Substitutions at a nanobody's interface with a cupin protein

The target was a cupin domain-containing protein from Bacillota, possibly a single domain of it: MKVVKRRQLEGQENLQPLRILISGKNNEKNDCLAGLAFLYPGQRIPSSGFLLHPTEEFLYVKSGTIRIETHKEWDVAEEGDLILMPPCEPHFNVNISDKQAELLWCRSSA

The starting binder was a nanobody of 114 residues: QVQLQESGGGLVQAGGSLRLSCAASGSSISNDIAGWYRQAPGKQREFVAISRDGKSHYAGSVKGRFTISRDNAKNTVYLQMNSLEPEDTAVYYCNVWRGTSQYWGQGTQVTVSA

Co-folded model of the target and the binder:
Amino acid sequence: MKVVKRRQLEGQENLQPLRILISGKNNEKNDCLAGLAFLYPGQRIPSSGFLLHPTEEFLYVKSGTIRIETHKEWDVAEEGDLILMPPCEPHFNVNISDKQAELLWCRSSA
Amino acid sequence: QVQLQESGGGLVQAGGSLRLSCAASGSSISNDIAGWYRQAPGKQREFVAISRDGKSHYAGSVKGRFTISRDNAKNTVYLQMNSLEPEDTAVYYCNVWRGTSQYWGQGTQVTVSA
Repeated sequence: MKVVKRRQLEGQENLQPLRILISGKNNEKNDCLAGLAFLYPGQRIPSSGFLLHPTEEFLYVKSGTIRIETHKEWDVAEEGDLILMPPCEPHFNVNISDKQAELLWCRSSA
Repeated sequence: QVQLQESGGGLVQAGGSLRLSCAASGSSISNDIAGWYRQAPGKQREFVAISRDGKSHYAGSVKGRFTISRDNAKNTVYLQMNSLEPEDTAVYYCNVWRGTSQYWGQGTQVTVSA
């Protein structure tokens, strides 16, 4: 069991769009990766191009409103919504709210 | 560069309807994400609706009551607001996203009385 303390994260959430990678330890095929992302109003992650993950990812919108775009479609997630991103789906996120957005993301490692 | 001007706000009784317009000038917005936000007194500005490529998304609080639409020939975006409630009272802003840039109108007041 591992606890990542909030104190270890303080000061990072206000300065950079993508923060703290939290790795769940398991055998090599069942590892998960989790972390927090903080977006200023209007901010795009990544700042250019697309994110691409070999495994399925979910995102939980703790605060803010997020526009998500892929090559094929786009959608909007509000506070409390979950986003399920299929493996190998290029995408980007934009905070379309007027406040800092906070996301919890989790995906399995390949 | 694009300029946005909202119109159509006003005072309406609860249960009533209003149609907001956002006229764009300077360049065509047909390929942009266009939308509406609102700000009630003492609150943060919040998302209401956005549209691109014939697809639209709505805040949960207005879904089923509000409809965003576009007339690209007139370079104009509309918000049809039905079944208005006092909680819909706010300044409504037109917004356009072009790449990484945002453009905003000056806002139009909507007041819904009980």

Residues are numbered sequentially along each chain, rather than by an antibody convention. The site lay largely on the target's strands, where W74, V76, V94 and I96 offered nonpolar surface among the charged R67, E69 and D75, with E78 and D98 in loops. The binder's CDR2 lay along W74 to E78, its framework residues Y37, R45 and F47 reached the region of I96 and D98, and W97 of its CDR3 rested on G42, V94 and I96. All structures and binding effects were computed with a model, and none was measured. Each step altered the best design so far, called the parent sequence.

The first step changed I to P at position 33, in CDR1, and the variant came out ahead in the prediction. Proline lay against the target's R67 as isoleucine had, but CDR2 shifted. The binder's R52 gained a backbone hydrogen bond to W74, though it also neared the like-charged R67, and its K55 formed a salt bridge with D75 as H57 let go of that residue. The rigid ring may have helped settle the neighbouring loop. P33 was carried forward.

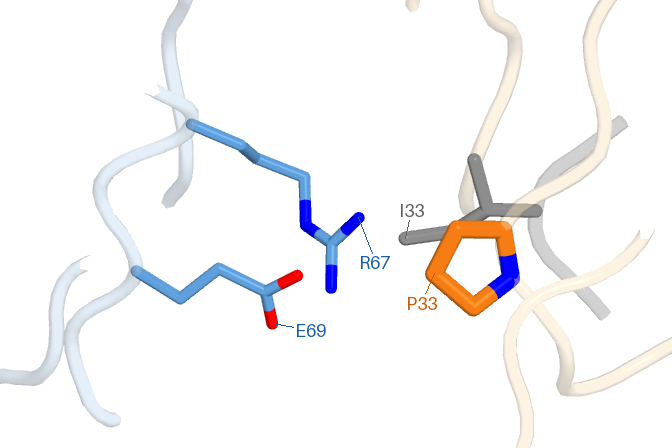
I to P at position 33 near the target's R67 and E69, with the old side chain gray, the new one orange and target residues blue. The close-ups each come from a single predicted structure, whose polar contacts are dashed; the description keeps to bonds found in a majority of the models.

Next came P to V at position 33 and K to E at position 55, in CDR2. Computed binding went down sharply. Valine hardly reached the target's R67, while glutamate stayed against W74 but lost lysine's hydrogen bond to that backbone and its salt bridge with D75. An acid beside D75 was plausibly repelled, although either substitution could have been responsible.

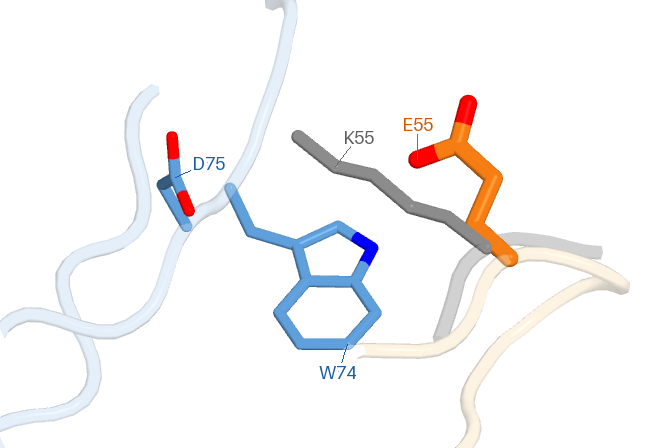
K to E at position 55, beside the target's W74 and D75.

Changing A to S at position 59, in CDR2, left the prediction essentially level. Both small side chains only grazed the target's E78, so the added hydroxyl apparently found little to do. Alanine stayed.

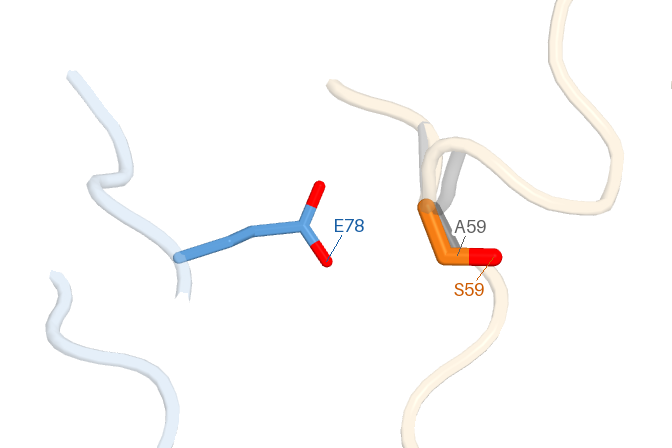
A to S at position 59, near the target's E78.

The fourth step combined P to T at position 33, I to K at position 50 and R to H at position 52, the latter two in CDR2. It scored far below the parent sequence, and the model could not place the binder reliably. A charge had replaced the nonpolar group against the target's W74, and the arginine paired with E69 was gone. Both were possible costs, but no new contacts could be read.

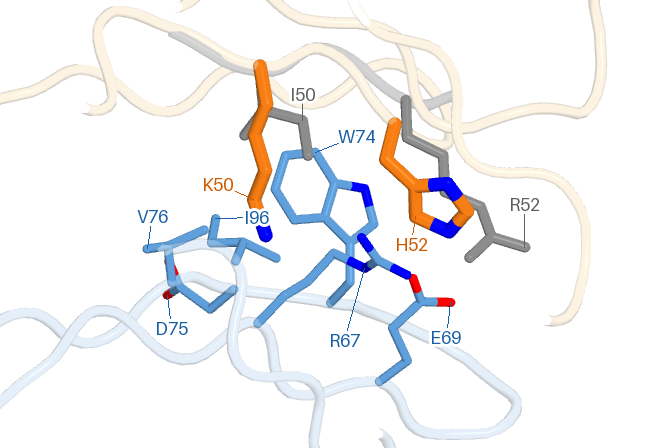
R to H at position 52 and I to K at position 50, laid onto the earlier design's pose with the target's E69, W74 and V76.

With R to H at position 52 alone, the binder was predicted to bind worse. Histidine kept the packing and backbone hydrogen bond with the target's W74 but lost the salt bridge to E69. Being shorter and mostly uncharged, it was probably a poor partner for that carboxylate.

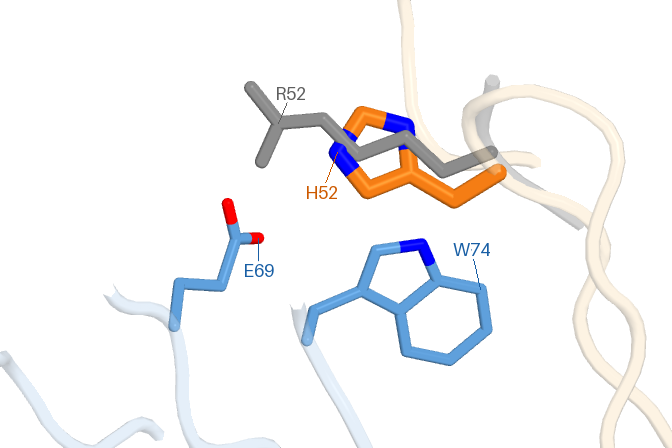
R to H at position 52, with the target's E69 and W74.

The following step paired R to K at position 52 with T to N at position 100, in CDR3, and the modelled interface improved. Lysine preserved arginine's interactions with the target's E69 and W74 without the close approach to R67. Asparagine hydrogen-bonded to the backbone of the target's S47, which threonine had only brushed. Either gain might have offset the loss of the binder's K55 salt bridge to D75. Both substitutions entered the parent sequence.

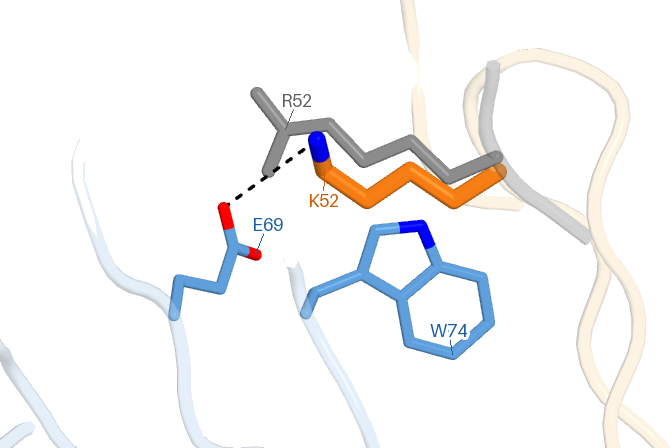
R to K at position 52, with the target's E69 and W74.

Then N to D at position 31, in CDR1, was joined by S to G at position 51 and Y to R at position 58, in CDR2. Computed binding went up. Residue 31 made no steady contact before or after, G51 came just within reach of the target's W74, and R58 skimmed E78 as tyrosine had. Elsewhere, the binder's Q44 gained a hydrogen bond to the backbone of D98, its I50 reached I96, and its K55 recovered the salt bridge to D75. The benefit therefore seemed indirect and could not be assigned to one substitution. All three were kept.

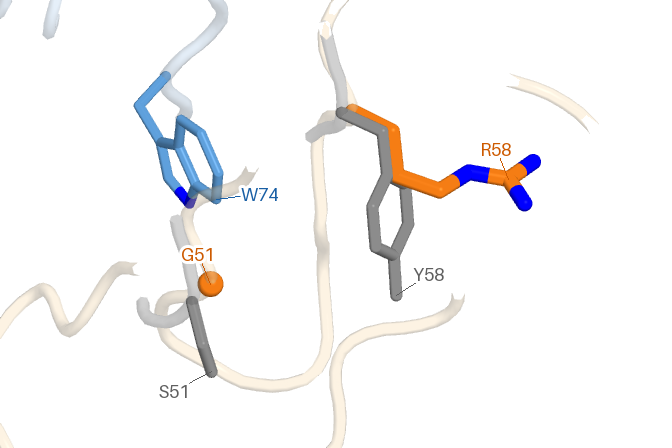
Y to R at position 58 and S to G at position 51, with the target's W74.

The eighth step made K to W at position 55, S to V at position 56 and H to L at position 57. The variant came out far behind in the prediction, with no dependable binding geometry. In the parent sequence, K55 had bonded to the target's W74 backbone and D75, and H57 had lain on V76 and hydrogen-bonded to E78. A wholly nonpolar stretch may have been ill suited to this acidic edge.

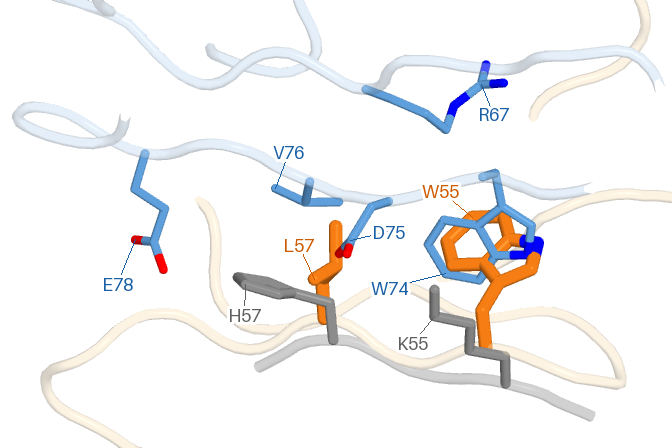
H to L at position 57 and K to W at position 55, laid onto the earlier design's pose with the target's W74, D75, V76 and E78.

After K to H at position 55, computed binding was about unchanged. Histidine still lay against the target's W74 but made neither the hydrogen bond nor the D75 salt bridge, suggesting that those interactions were dispensable. Lysine was retained.

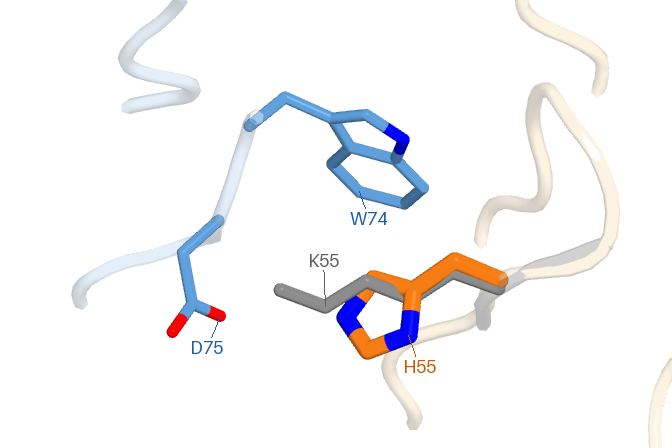
K to H at position 55, beside the target's W74 and D75.

A variant with I to V at position 50, K to R at position 55 and A to V at position 59 scored below the parent sequence. The shorter V50 touched the target's W74 but no longer I96. R55 kept its interactions with W74 but missed D75. V59 pressed against E78, and the binder's G60 lost its backbone hydrogen bond there. This step could not separate these effects.

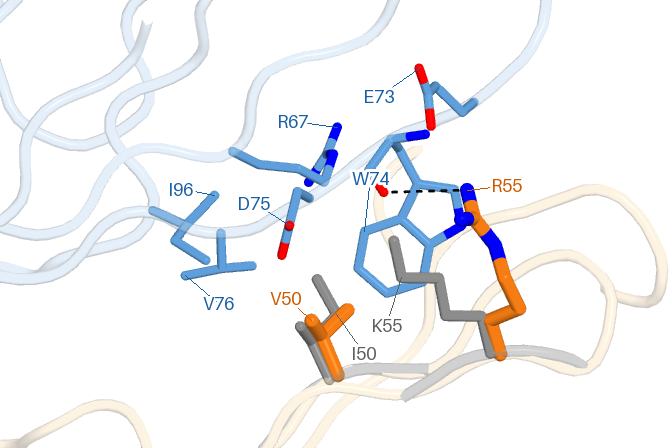
K to R at position 55 and I to V at position 50, with the target's W74, D75 and I96.

When G to V at position 51 was combined with H to I at position 57, the modelled interface deteriorated severely. Valine, like glycine, scarcely met the target's W74. Isoleucine lay on W74 and V76 but could not reproduce histidine's hydrogen bond to E78. The binder's Q44 also lost D98 and its I50 lost I96, so the added bulk may have disturbed how the whole binder sat.

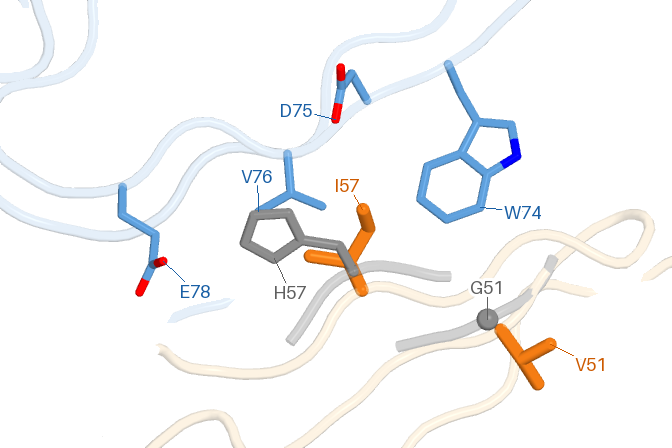
H to I at position 57 and G to V at position 51, with the target's W74, V76 and E78.

Exchanging R to K at position 58 made no appreciable difference to the prediction. Both residues were positive and had only marginal contact with the target's E78. Arginine remained.

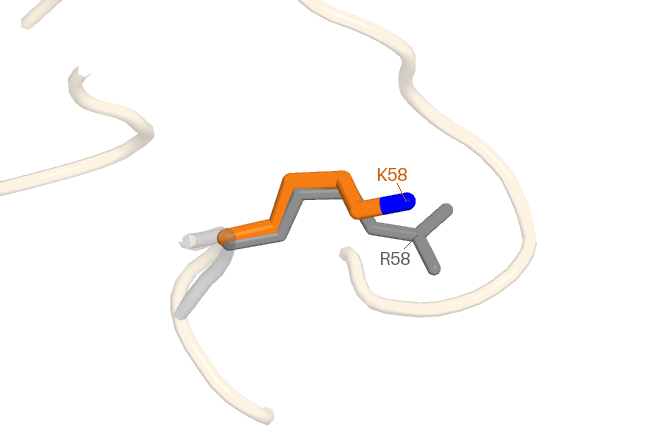
R to K at position 58, with no target residue close enough to be drawn.

With K to Y at position 52, the binder was predicted to bind much worse. Tyrosine still lay against the target's E69 and W74 and kept the backbone hydrogen bond, but the salt bridge disappeared, as did the bond from the binder's Q44 to D98. Together with the histidine result, this suggested that packing could not replace a positive charge here.

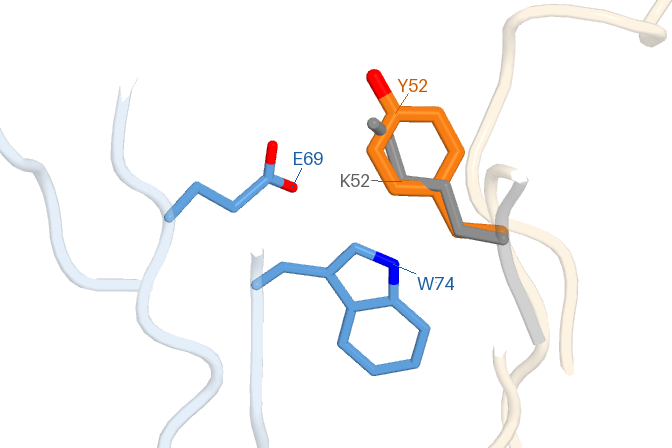
K to Y at position 52, with the target's E69 and W74.

The fourteenth step introduced A to D at position 59, W to F at position 97 and N to Y at position 100. Computed binding fell steeply, and the binder's placement became uncertain. The substitutions shrank the ring covering the target's G42, V94 and I96, replaced the partner of S47, and put an acid near E78. Any of these might have mattered.

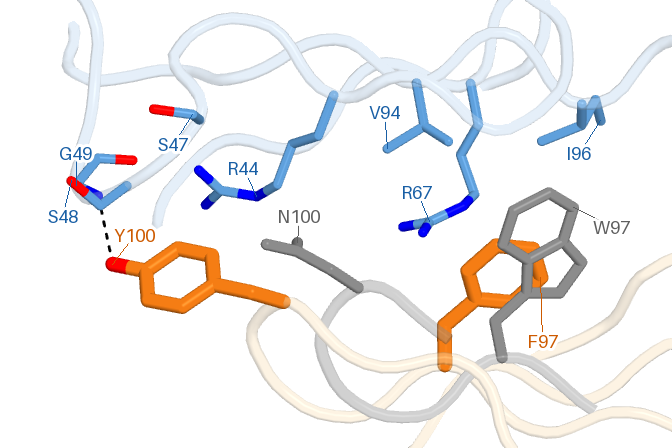
W to F at position 97 and N to Y at position 100, with the target's S47, V94 and I96.

Combining K to W at position 55, S to T at position 56 and R to G at position 58 scored far below the parent sequence, again without a trustworthy pose. Positions 56 and 58 had been only loosely in touch with the target. W55, shared with the eighth step, may have been too bulky beside the target's W74, but it was never tested alone, and glycine could also have loosened CDR2.

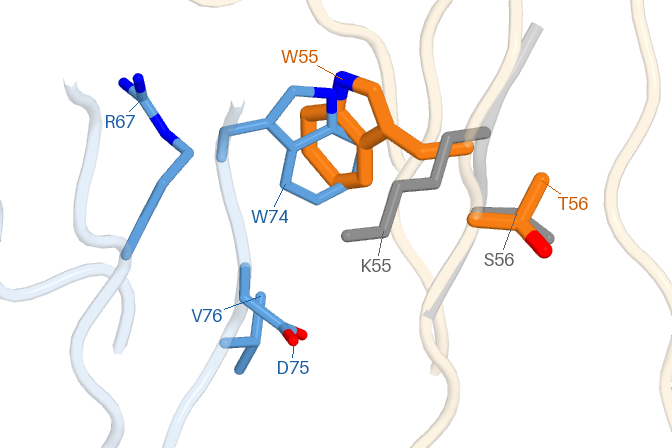
K to W at position 55 and S to T at position 56, laid onto the earlier design's pose with the target's W74 and D75.

For H to R at position 57, the prediction held roughly steady. Arginine gave up the hydrogen bond to the target's E78, spread over W74, D75 and V76, and took over the D75 salt bridge from the binder's K55. The gains and losses apparently cancelled, and histidine stayed.

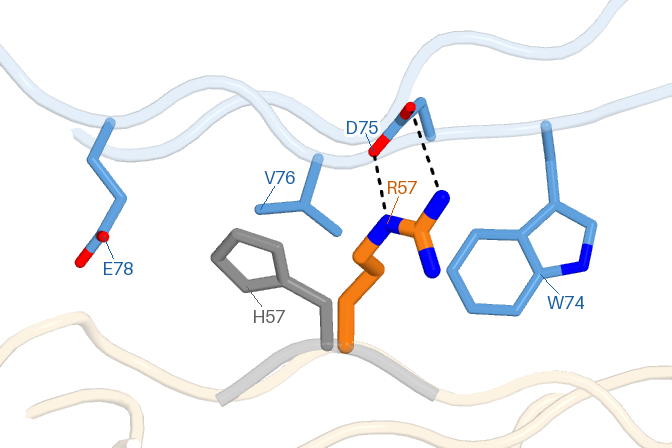
H to R at position 57, with the target's W74, D75, V76 and E78.

On its own, A to V at position 59 scored about the same as the parent sequence and was not adopted. Valine added packing on the target's E78 while the binder's G60 lost its hydrogen bond there. The tenth step's decline thus more likely involved V50 or R55.

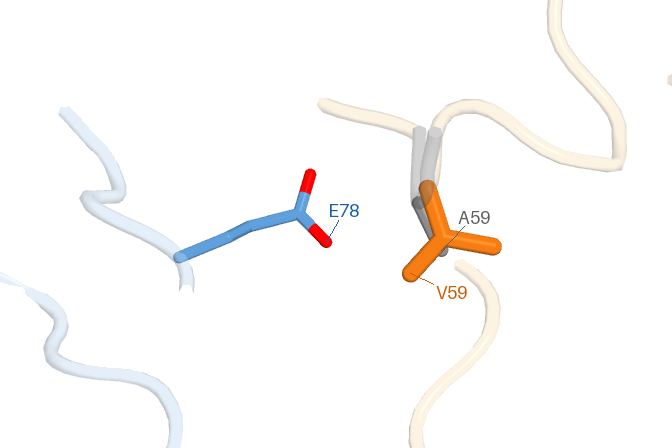
A to V at position 59, near the target's E78.

Another step brought together P to R at position 33, K to S at position 52 and A to Y at position 59, and came out far behind in the prediction. Serine hydrogen-bonded to the target's W74 but lost E69. R33 picked up that salt bridge and touched W74, yet stood close to the positive R67, while Y59 hardly met E78. The binder's S56 and R58 gained packing, but its Q44, I50 and K55 each lost an interaction. Supplying the charge from position 33 did not appear to compensate.

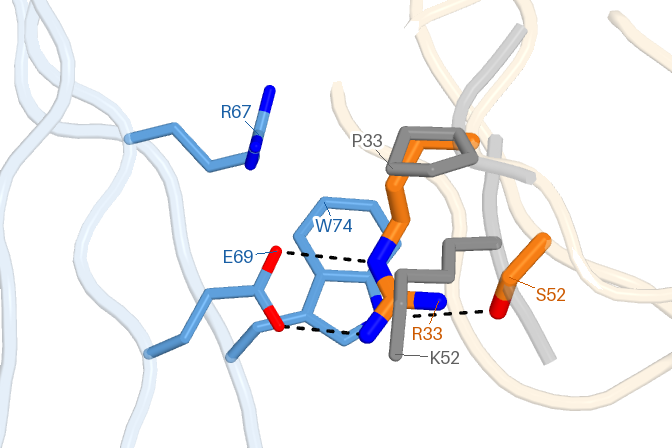
P to R at position 33 and K to S at position 52, with the target's R67, E69 and W74.

The best design came from the seventh step and carried D31, P33, G51, K52, R58 and N100. It had a confidently modelled interface and was predicted to bind far better than the start: QVQLQESGGGLVQAGGSLRLSCAASGSSISDDPAGWYRQAPGKQREFVAIGKDGKSHRAGSVKGRFTISRDNAKNTVYLQMNSLEPEDTAVYYCNVWRGNSQYWGQGTQVTVSA

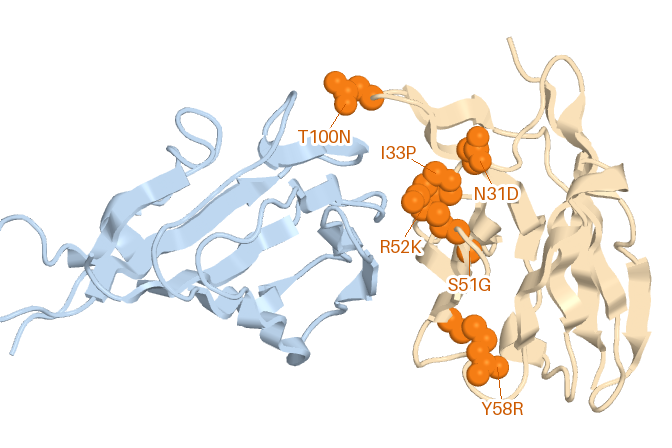
The final complex, with the target pale blue, the binder pale orange and the side chains that differ from the start as orange spheres.

Against this target, the predictions favored a long, positive side chain at binder position 52, able to pair with E69 while lying on W74, and proline at position 33, beside R67. They favored keeping the nonpolar contacts of F47, I50 and W97 around the target's I96, along with the polar links from Y37, Q44, R45 and N100, although none of these was tested singly. Along the acidic edge at D75 and E78, lysine or histidine served at position 55 and histidine or arginine at position 57, while positions 58 and 59 tolerated conservative changes. The clearest thing to avoid was losing the charge at position 52. On the weaker evidence of combined substitutions, the predictions also disfavored an acid or tryptophan at 55, aliphatic residues at 57, added bulk at 51 and a positive charge at 33.